# Editing an antibody against PqqD

The target is coenzyme PQQ synthesis protein D (PqqD) from Desulfitobacteriaceae: MSSKSERIGLDSCVGRPKELPTAEVGGEVVMMSLDKGKYFALDSVGSRIWELMEKPQTVKEIIQCLLEEYEVDEQTCRNNVLEFLNKLDEEGLMELIEDR

The starting antibody Fv, numbered sequentially along each chain: VH: DVQLQESGPSLVKPSQTLSLTCSVTGDSITSQIWSWIRKFPGNRLEYMGYVSKSGSTNYNPSLKSRISITRDTSKNQYYLDLNSVTTEDTATYYCANKNGNYWGQGTLVTVSA VL: DIVLTQSPATLSVTPGNSVSLSCRASQSIDFFLHWYQQKSHESPRLLIKYADTRVSGIPSRFSGSGSGTDFTLSINSVETEDFGMYFCQQTGGWPPTFGGGTKLEIK

A model of the two together, with the target as the first chain:
């Protein structure tokens, strides 16, 4: 049971943290958590979500874009996006944008 | 720019197979997910199924094994086959992309003994 | 299947007045609700996707709202070209389903 799973919802606006080190390796995004000294590699879908986060986006907007670009059902897309963003949040690799 | 047009018979006898063609212009058939939808007398709409970009299909369970959606990439067309029709299959049939922003004009198919 | 109930079945309005059309789902569909207009002898026309996102080229007098089970299409200052049938469609569960429609007619 995690209280963090409740802080990101469909209307949440998410963005990239300031000054996060990233690189592309083989067309996939690799991010470095300075606090944890770890690398996080994204697959092609995660890299696409990261690209969408270049400007602040609501979770709903991210889901809409992915549904129009990928062959995936709506509930699977919603669940996978929320799971991915919760993982980024746990690792300090995204920001919640409150005043949008 | 993207246009869809249904073609096929307007009259089909019960127990036969209803076969329709959707011709797509302005886009490659492999670039989108393409659907069949029908509208019954009385304004009831039913989503029948789709063929994906990879050619896989998903069908409304209400149609079970009666429905087949196929495509021919060389002709830029996709097809509906509905087997063992009854008078209850009388409807206007539409082709459309899955996102719903491109529709054909619709073709009325009457199933009559 | 997820049932969509549209109300009212018929809505009579004088041009220039505003209206709201209701669509209620039998279970939560999050925001996966879309609105179509269909005039006599025409194909359906997508107006609003994902509950509140107006499709490019649709007049700003059309707007959508709601989430979960209760959804509304609003038309501010109805014009004569707006008369016809309006259908909601859900894509939150398989198969997609449509509501029974609301007929918008001149008063």
């Amino acid at each position: 049971m995690s209280s963090k799973s409740e802080r990101i919802g469909l209307d949440s606006c998410v963005g990239r943290p300031k000054e996060l080190p990233t690189a592309e390796v083989g067309g996939e995004v690799v991010m470095m958590s300075l606090d944890k000294g770890k690398y996080f590699a994204l697959d092609s879908v995660g890299s696409r979500i990261w690209e969408l986060m270049e400007k602040p986006q609501t979770v709903k907007e991210i889901i809409q874009c992915l549904l129009e670009e990928y062959e995936v059902d709506e509930q699977t897309c919603r669940n996978n996006v929320l799971e991915f963003l919760n993982k980024l949040d746990e690792e300090g690799l995204m920001e919640l944008i409150e005043d949008r | 720019d993207v246009q869809l047009q249904e073609s096929g018979p307007s009259l089909v006898k019960p127990s036969q197979t209803l076969s329709l063609t959707c011709s797509v212009t302005g886009d490659s058939i492999t670039s989108q997910i393409w659907s069949w939808i029908r509208k019954f007398p009385g304004n009831r709409l039913e989503y029948m199924g789709y063929v994906s970009k990879s050619g896989s299909t998903n069908y409304n369970p209400s149609l079970k094994s009666r429905i087949s959606i196929t495509r021919d990439t060389s002709k830029n067309q996709y097809y509906l086959d509905l087997n063992s029709v009854t008078t209850e299959d009388t409807a206007t049939y539409y082709c459309a992309n899955k996102n719903g922003n491109y529709w054909g004009q619709g073709t009325l198919v009457t199933v009559s003994a | 299947d997820i049932v969509l109930t549209q109300s009212p079945a018929t809505l009579s309005v004088t041009p220039g007045n505003s209206v709201s059309l209701s669509c209620r789902a039998s279970q939560s569909i999050d925001f996966f609700l879309h609105w179509y207009q269909q005039k006599s002898h025409e194909s359906p026309r997508l107006l609003i996707k994902y509950a509140d996102t107006r499709v490019s080229g649709i007049p700003s007098r059309f707007s959508g709202s709601g989430s979960g089970t209760d959804f509304t299409l609003s038309i501010n200052s109805v014009e004569t070209e707006d008369f016809g049938m309006y259908f909601c469609q859900q894509t939150g569960g398989w198969p997609p389903t449509f509501g029974g429609g609301t007929k918008l007619e001149i008063k």

Every structure and outcome here reflects a computer's prediction of the interface rather than a lab measurement.

## Candidate 1: light G92I

In our computational screen, light G92I is predicted to strengthen binding. Gly92, in CDR-L3, only grazes the target's Gln75, whereas isoleucine rests against both Glu74 and Gln75. The added surface probably outweighs the hydrogen bonds lost from light Asp30 to target Gln75 and from light Thr53 to target Gln64. This becomes the current lead.

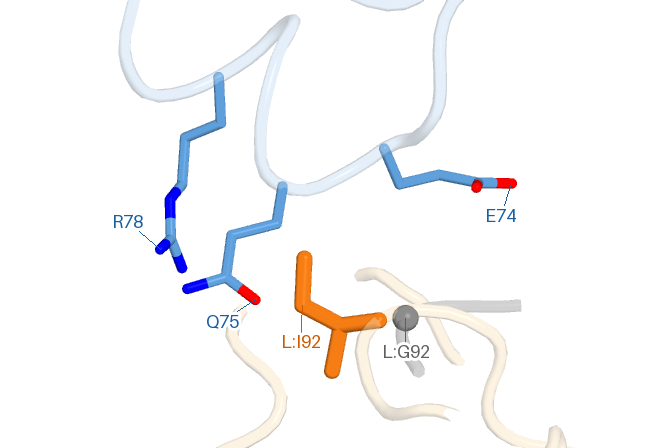
Light G92I, with the old residue in gray, the new in orange, and target Glu74, Gln75 and Arg78 in blue. These views use one predicted model apiece and draw its polar contacts as dashes; the text counts only contacts that most of the models share.

## Candidate 2: heavy S52H + light D30Q + F32L + Y50N

If we introduce heavy S52H + light D30Q + F32L + Y50N, we expect much looser binding. The antibody can no longer be placed reliably. In the current lead, heavy Ser52 hydrogen-bonds to target Glu71 and light Asp30 pairs with target Arg78, while the light Phe32 and Tyr50 rings cover the target's helical surface. Any of these could matter, and we keep none of the edits.

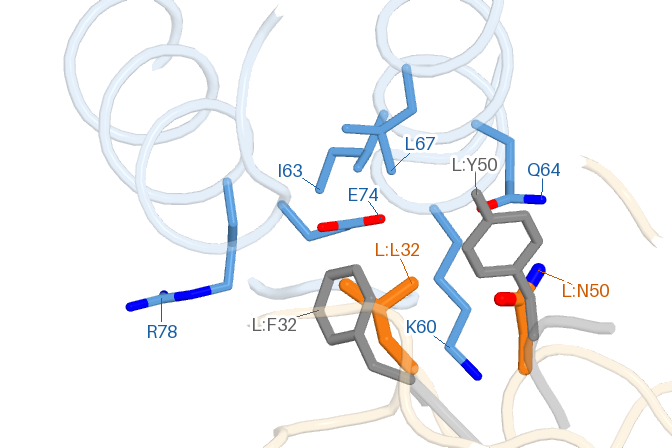
Light F32L + Y50N near target Lys60, Ile63, Gln64, Leu67, Glu74 and Arg78.

## Candidate 3: heavy Q32N + I33V + N99R + light A51E

Next comes heavy Q32N + I33V + N99R + light A51E. Predicted affinity: improved. Two previously idle positions now meet opposite charges. Heavy Arg99, in CDR-H3, forms a salt bridge with target Glu68 and hydrogen-bonds to its backbone, while light Glu51, in CDR-L2, pairs with target Lys60.

Heavy Val33 touches Glu71 as isoleucine did, and heavy position 32 still has no lasting contact. Light Thr53 regains its hydrogen bond, and heavy Ser52 loses its own. The charge pairs are the likeliest explanation, though neither is tested alone. All four edits join the current lead.

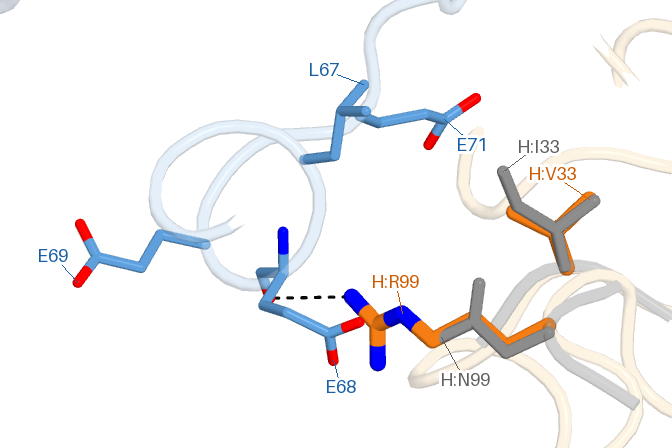
Heavy N99R + I33V beside target Leu67, Glu68, Glu69 and Glu71.

## Candidate 4: heavy S52N + light F31L + Y50F + D52T

For heavy S52N + light F31L + Y50F + D52T, the predicted binding outlook is strongly negative. Heavy Asn52 gains a hydrogen bond to target Glu71, but the light chain gives up ground. Its Leu31 touches target Leu10 and Lys60 yet misses Ile63, which phenylalanine reached. Light Phe50 lacks the backbone hydrogen bond to Lys60, and light Thr52 cannot replace aspartate's salt bridge to that lysine. These losses may add up, and the current lead stays.

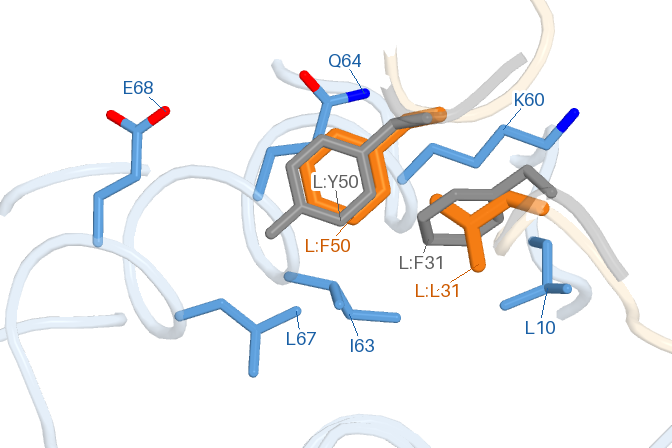
Light Y50F + F31L with target Leu10, Lys60, Ile63, Gln64 and Leu67.

## Candidate 5: light F32L

Introducing light F32L is predicted to lower binding sharply. Phe32, in CDR-L1, lies against target Ile63, Glu74 and Arg78, and with leucine no dependable binding geometry emerges. Hydrophobicity alone seems insufficient: a broad, flat ring probably fits better against the isoleucine and the carbon stretches of the charged side chains. This edit could by itself account for candidate 2. Phe32 stays.

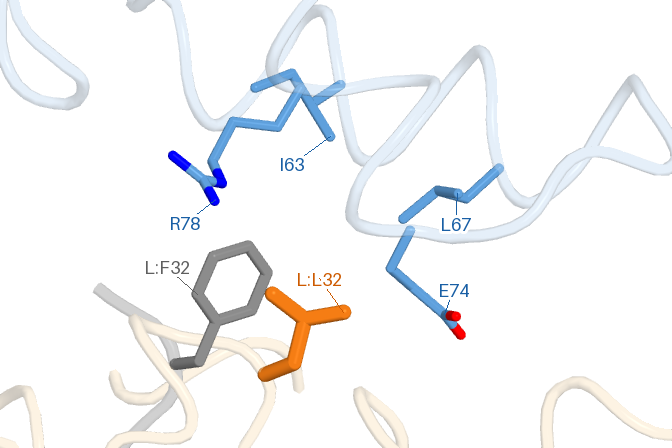
Light F32L among target Ile63, Leu67, Glu74 and Arg78.

## Candidate 6: heavy S54D + light K49R + D52S + I92L

Our screen predicts that heavy S54D + light K49R + D52S + I92L leaves binding about unchanged. Light Arg49, in the framework, preserves lysine's salt bridge to target Glu68. Light Leu92 keeps contact with Gln75 but not Glu74, and heavy Asp54 loses serine's faint touch on Glu71, while heavy Ser52 recovers its hydrogen bond there.

Light Ser52 gives up the salt bridge to target Lys60, and light Tyr50 loses its backbone bond. Light Glu51 may make these dispensable, which casts suspicion on F31L in candidate 4. We keep the current lead.

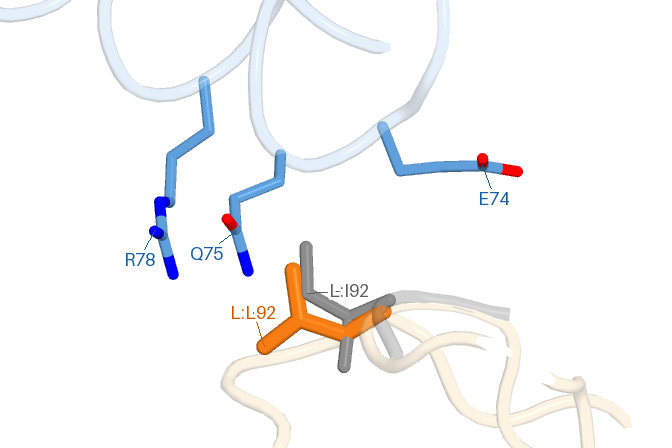
Light I92L next to target Glu74, Gln75 and Arg78.

## Candidate 7: light F31Y + F32H + Y50G + T91V

With light F31Y + F32H + Y50G + T91V, we expect far looser binding. The predicted complex is too uncertain to read new contacts from. Both CDR-L1 rings become more polar, glycine removes the side chain covering target Gln64 and Leu67, and valine lacks the hydroxyl that light Thr91 offers to target Glu74. We cannot separate these effects, and the edits are dropped.

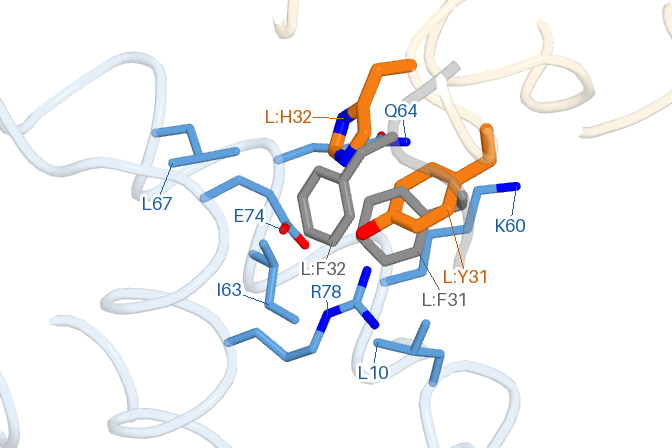
Light F31Y + F32H facing target Leu10, Lys60, Ile63, Glu74 and Arg78.

## Candidate 8: heavy S54R + R99P + light F31W + Y50R

Now we log heavy S54R + R99P + light F31W + Y50R. Predicted affinity: much worse. No trustworthy arrangement appears, so explanations are tentative. Proline removes heavy Arg99's pairing with target Glu68, tryptophan may crowd the space by target Leu10 and Ile63, and light Arg50 brings positive charge near target Lys60. Heavy Ser54 had little contact to lose. The current lead stands.

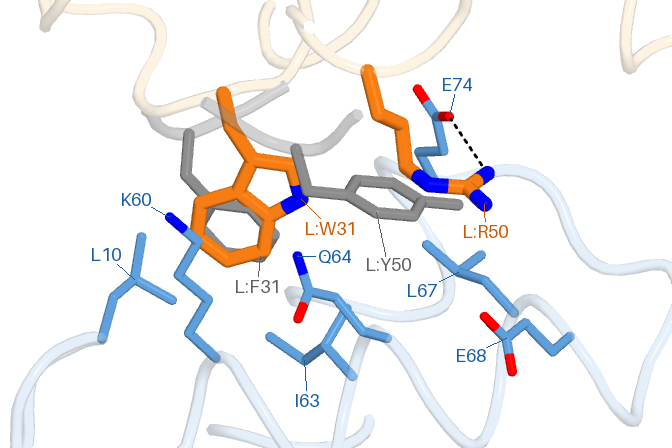
Light F31W + Y50R near target Leu10, Lys60, Ile63, Gln64 and Leu67.

## Candidate 9: heavy S52V + K53R + light F31L + Y50V

The computed binding outlook for heavy S52V + K53R + light F31L + Y50V is strongly negative. The antibody again finds no convincing position. The heavy edits sit by target Glu71 and retain the positive charge there, while the light edits shrink two rings that cover the helix running from Lys60 to Leu67. F31L is shared with candidate 4, which is suggestive but not proof. Nothing carries forward.

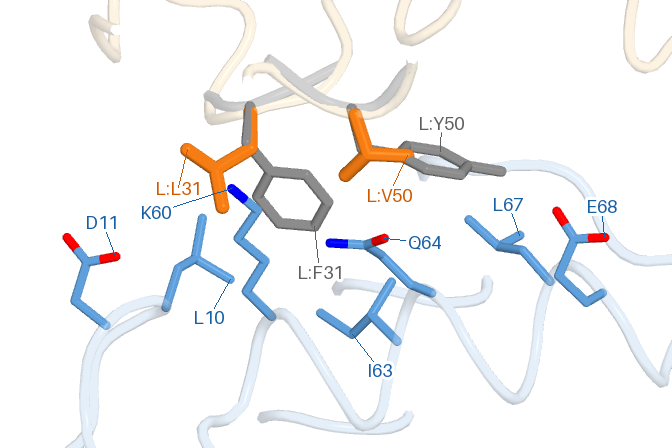
Light Y50V + F31L, laid onto the earlier design's pose, with target Leu10, Lys60, Ile63, Gln64 and Leu67.

## Candidate 10: heavy S52N

Introducing heavy S52N should leave predicted binding essentially intact. In CDR-H2, serine just brushes target Glu71, and the longer asparagine makes fuller contact without an evident benefit. This edit is therefore an unlikely cause of the drop in candidate 4. The current lead keeps serine.

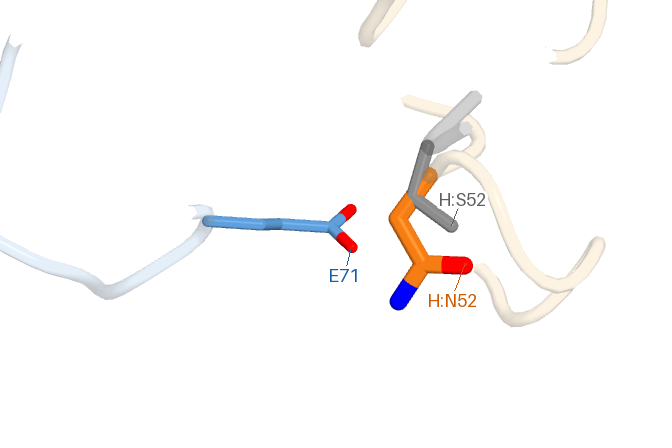
Heavy S52N beside target Glu71.

## Candidate 11: heavy S52N + K53R + N101P + light Y50E

In the screen, heavy S52N + K53R + N101P + light Y50E is predicted to strengthen binding. Heavy Arg53 keeps lysine's backbone hydrogen bond to target Glu71 and adds a salt bridge, with heavy Asn52 alongside. Light Glu50 gives up tyrosine's contact with Leu67, but retains the backbone bond to Lys60 and gains a hydrogen bond to Gln64. Evidently this position can do without a ring.

Heavy Pro101, like the asparagine before it, has no stable target contact. Heavy Arg99 loses its bond to the Glu68 backbone but now touches Leu67 and also pairs with Glu74. Better charge matching plausibly explains the gain, though no single edit can claim it. All four enter the current lead.

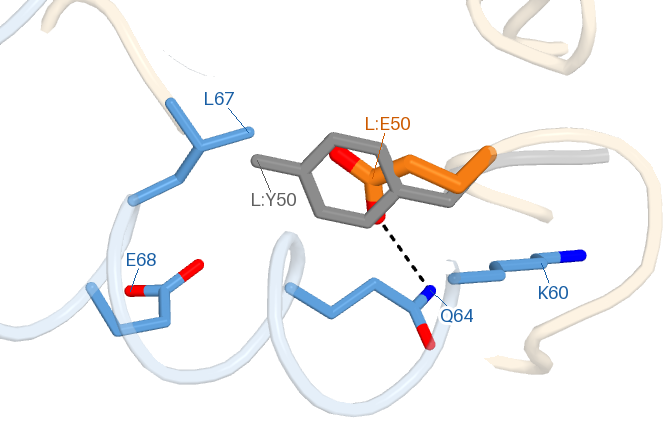
Light Y50E with target Lys60, Gln64, Leu67 and Glu68.

## Candidate 12: light F32N

If we introduce light F32N, the prediction is much looser binding, with no well-defined complex. Small, polar asparagine presumably cannot span target Ile63, Glu74 and Arg78 as phenylalanine does. Together with the leucine result, this points to the ring's size and shape. We retain Phe32.

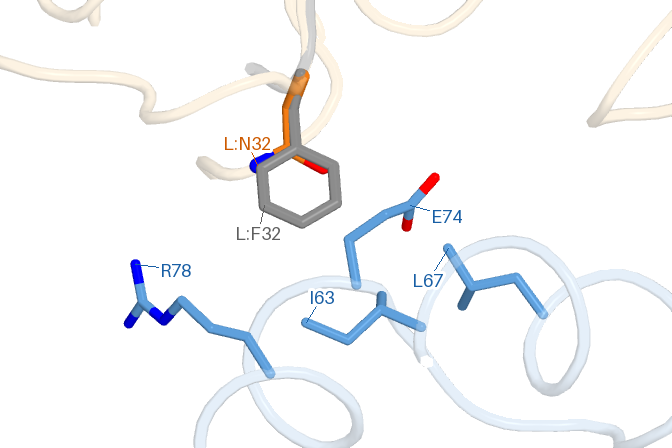
Light F32N, laid onto the earlier design's pose, among target Ile63, Leu67, Glu74 and Arg78.

## Candidate 13: heavy N52S + R53K + light F32G + T53E

We log heavy N52S + R53K + light F32G + T53E. Predicted affinity: far worse. The antibody's placement becomes unreliable. The heavy edits restore residues that earlier leads accommodated beside target Glu71, and light T53E replaces a hydrogen-bond partner of target Gln64. Light F32G is the main suspect, since it removes a ring that already looks hard to replace. The current lead is unchanged.

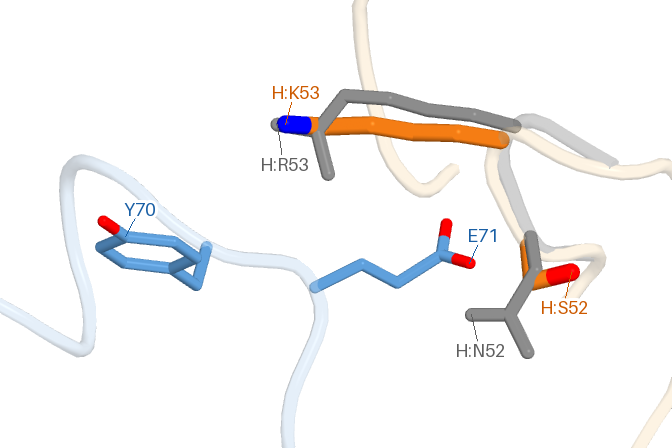
Heavy R53K + N52S, laid onto the earlier design's pose, near target Tyr70 and Glu71.

## Candidate 14: heavy N52Q

For heavy N52Q, the predicted binding outlook is neutral. Glutamine extends the amide by one carbon and leans on target Glu71 much as asparagine does. The position appears to accept several modest polar side chains. Asn52 remains in the current lead.

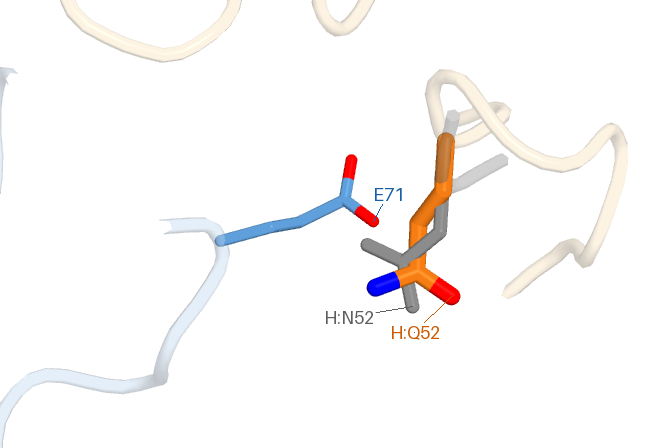
Heavy N52Q beside target Glu71.

## Candidate 15: light D30L

Introducing light D30L is predicted to lower binding steeply, leaving no credible docked arrangement. Asp30, in CDR-L1, touches target Leu10 and forms a salt bridge with Arg78. Leucine might suit the hydrophobic neighbor, but it cannot balance the arginine's charge, which is probably the more important job. Asp30 stays.

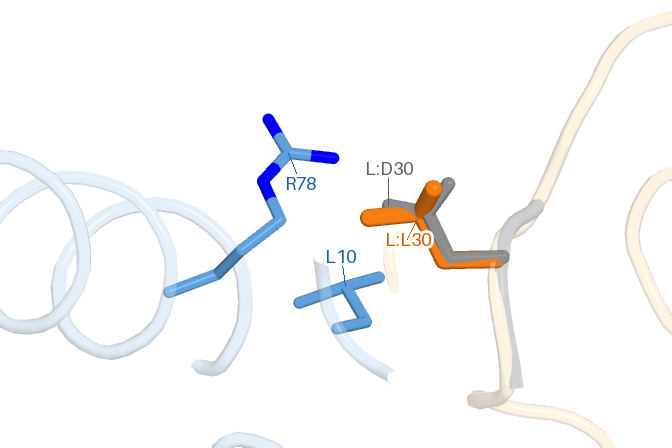
Light D30L, laid onto the earlier design's pose, with target Leu10 and Arg78.

## What this target wants from a binder

The best design is candidate 11, carrying heavy Q32N + I33V + S52N + K53R + N99R + N101P and light Y50E + A51E + G92I. It is predicted to bind far better than the start, with moderate confidence in the modelled interface.

Its sequence is: VH: DVQLQESGPSLVKPSQTLSLTCSVTGDSITSNVWSWIRKFPGNRLEYMGYVNRSGSTNYNPSLKSRISITRDTSKNQYYLDLNSVTTEDTATYYCANKRGPYWGQGTLVTVSA VL: DIVLTQSPATLSVTPGNSVSLSCRASQSIDFFLHWYQQKSHESPRLLIKEEDTRVSGIPSRFSGSGSGTDFTLSINSVETEDFGMYFCQQTIGWPPTFGGGTKLEIK

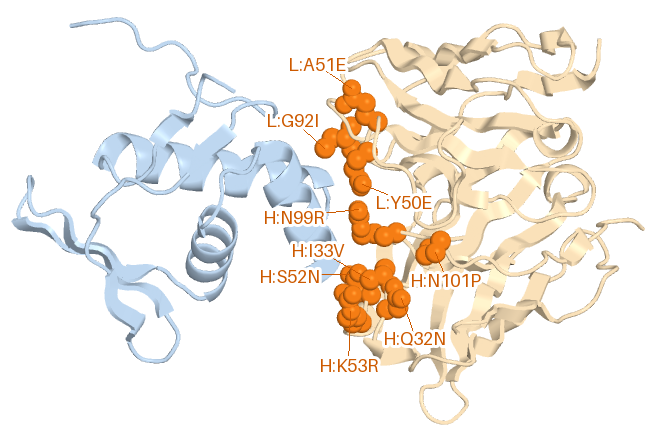
The final complex, with the target in pale blue, the binder in pale orange and side chains that differ from the start as orange spheres.

The predictions favor an aromatic center surrounded by matched charges. The clearest preferences, each isolated by single edits, are phenylalanine at light 32, against target Ile63, Glu74 and Arg78, and aspartate at light 30, paired with Arg78. Light Phe31, over target Leu10, Lys60 and Ile63, also looks worth keeping, although it only ever changes alongside other residues. At light 92, a hydrophobic side chain beside target Glu74 and Gln75 is favored over glycine.

Around that center, the target's Glu68, Glu71 and Glu74 are met by positive side chains at heavy 53, 98 and 99 and light 49. Its Lys60 and Gln64 suit the acidic run at light 50 to 52, and light Thr53 and Thr91 supply hydrogen bonds to target Gln64 and Glu74. Heavy 52 accepts serine, asparagine or glutamine. Above all, the predictions argue against shrinking the CDR-L1 rings or trading the charge of light Asp30 for a hydrophobic side chain.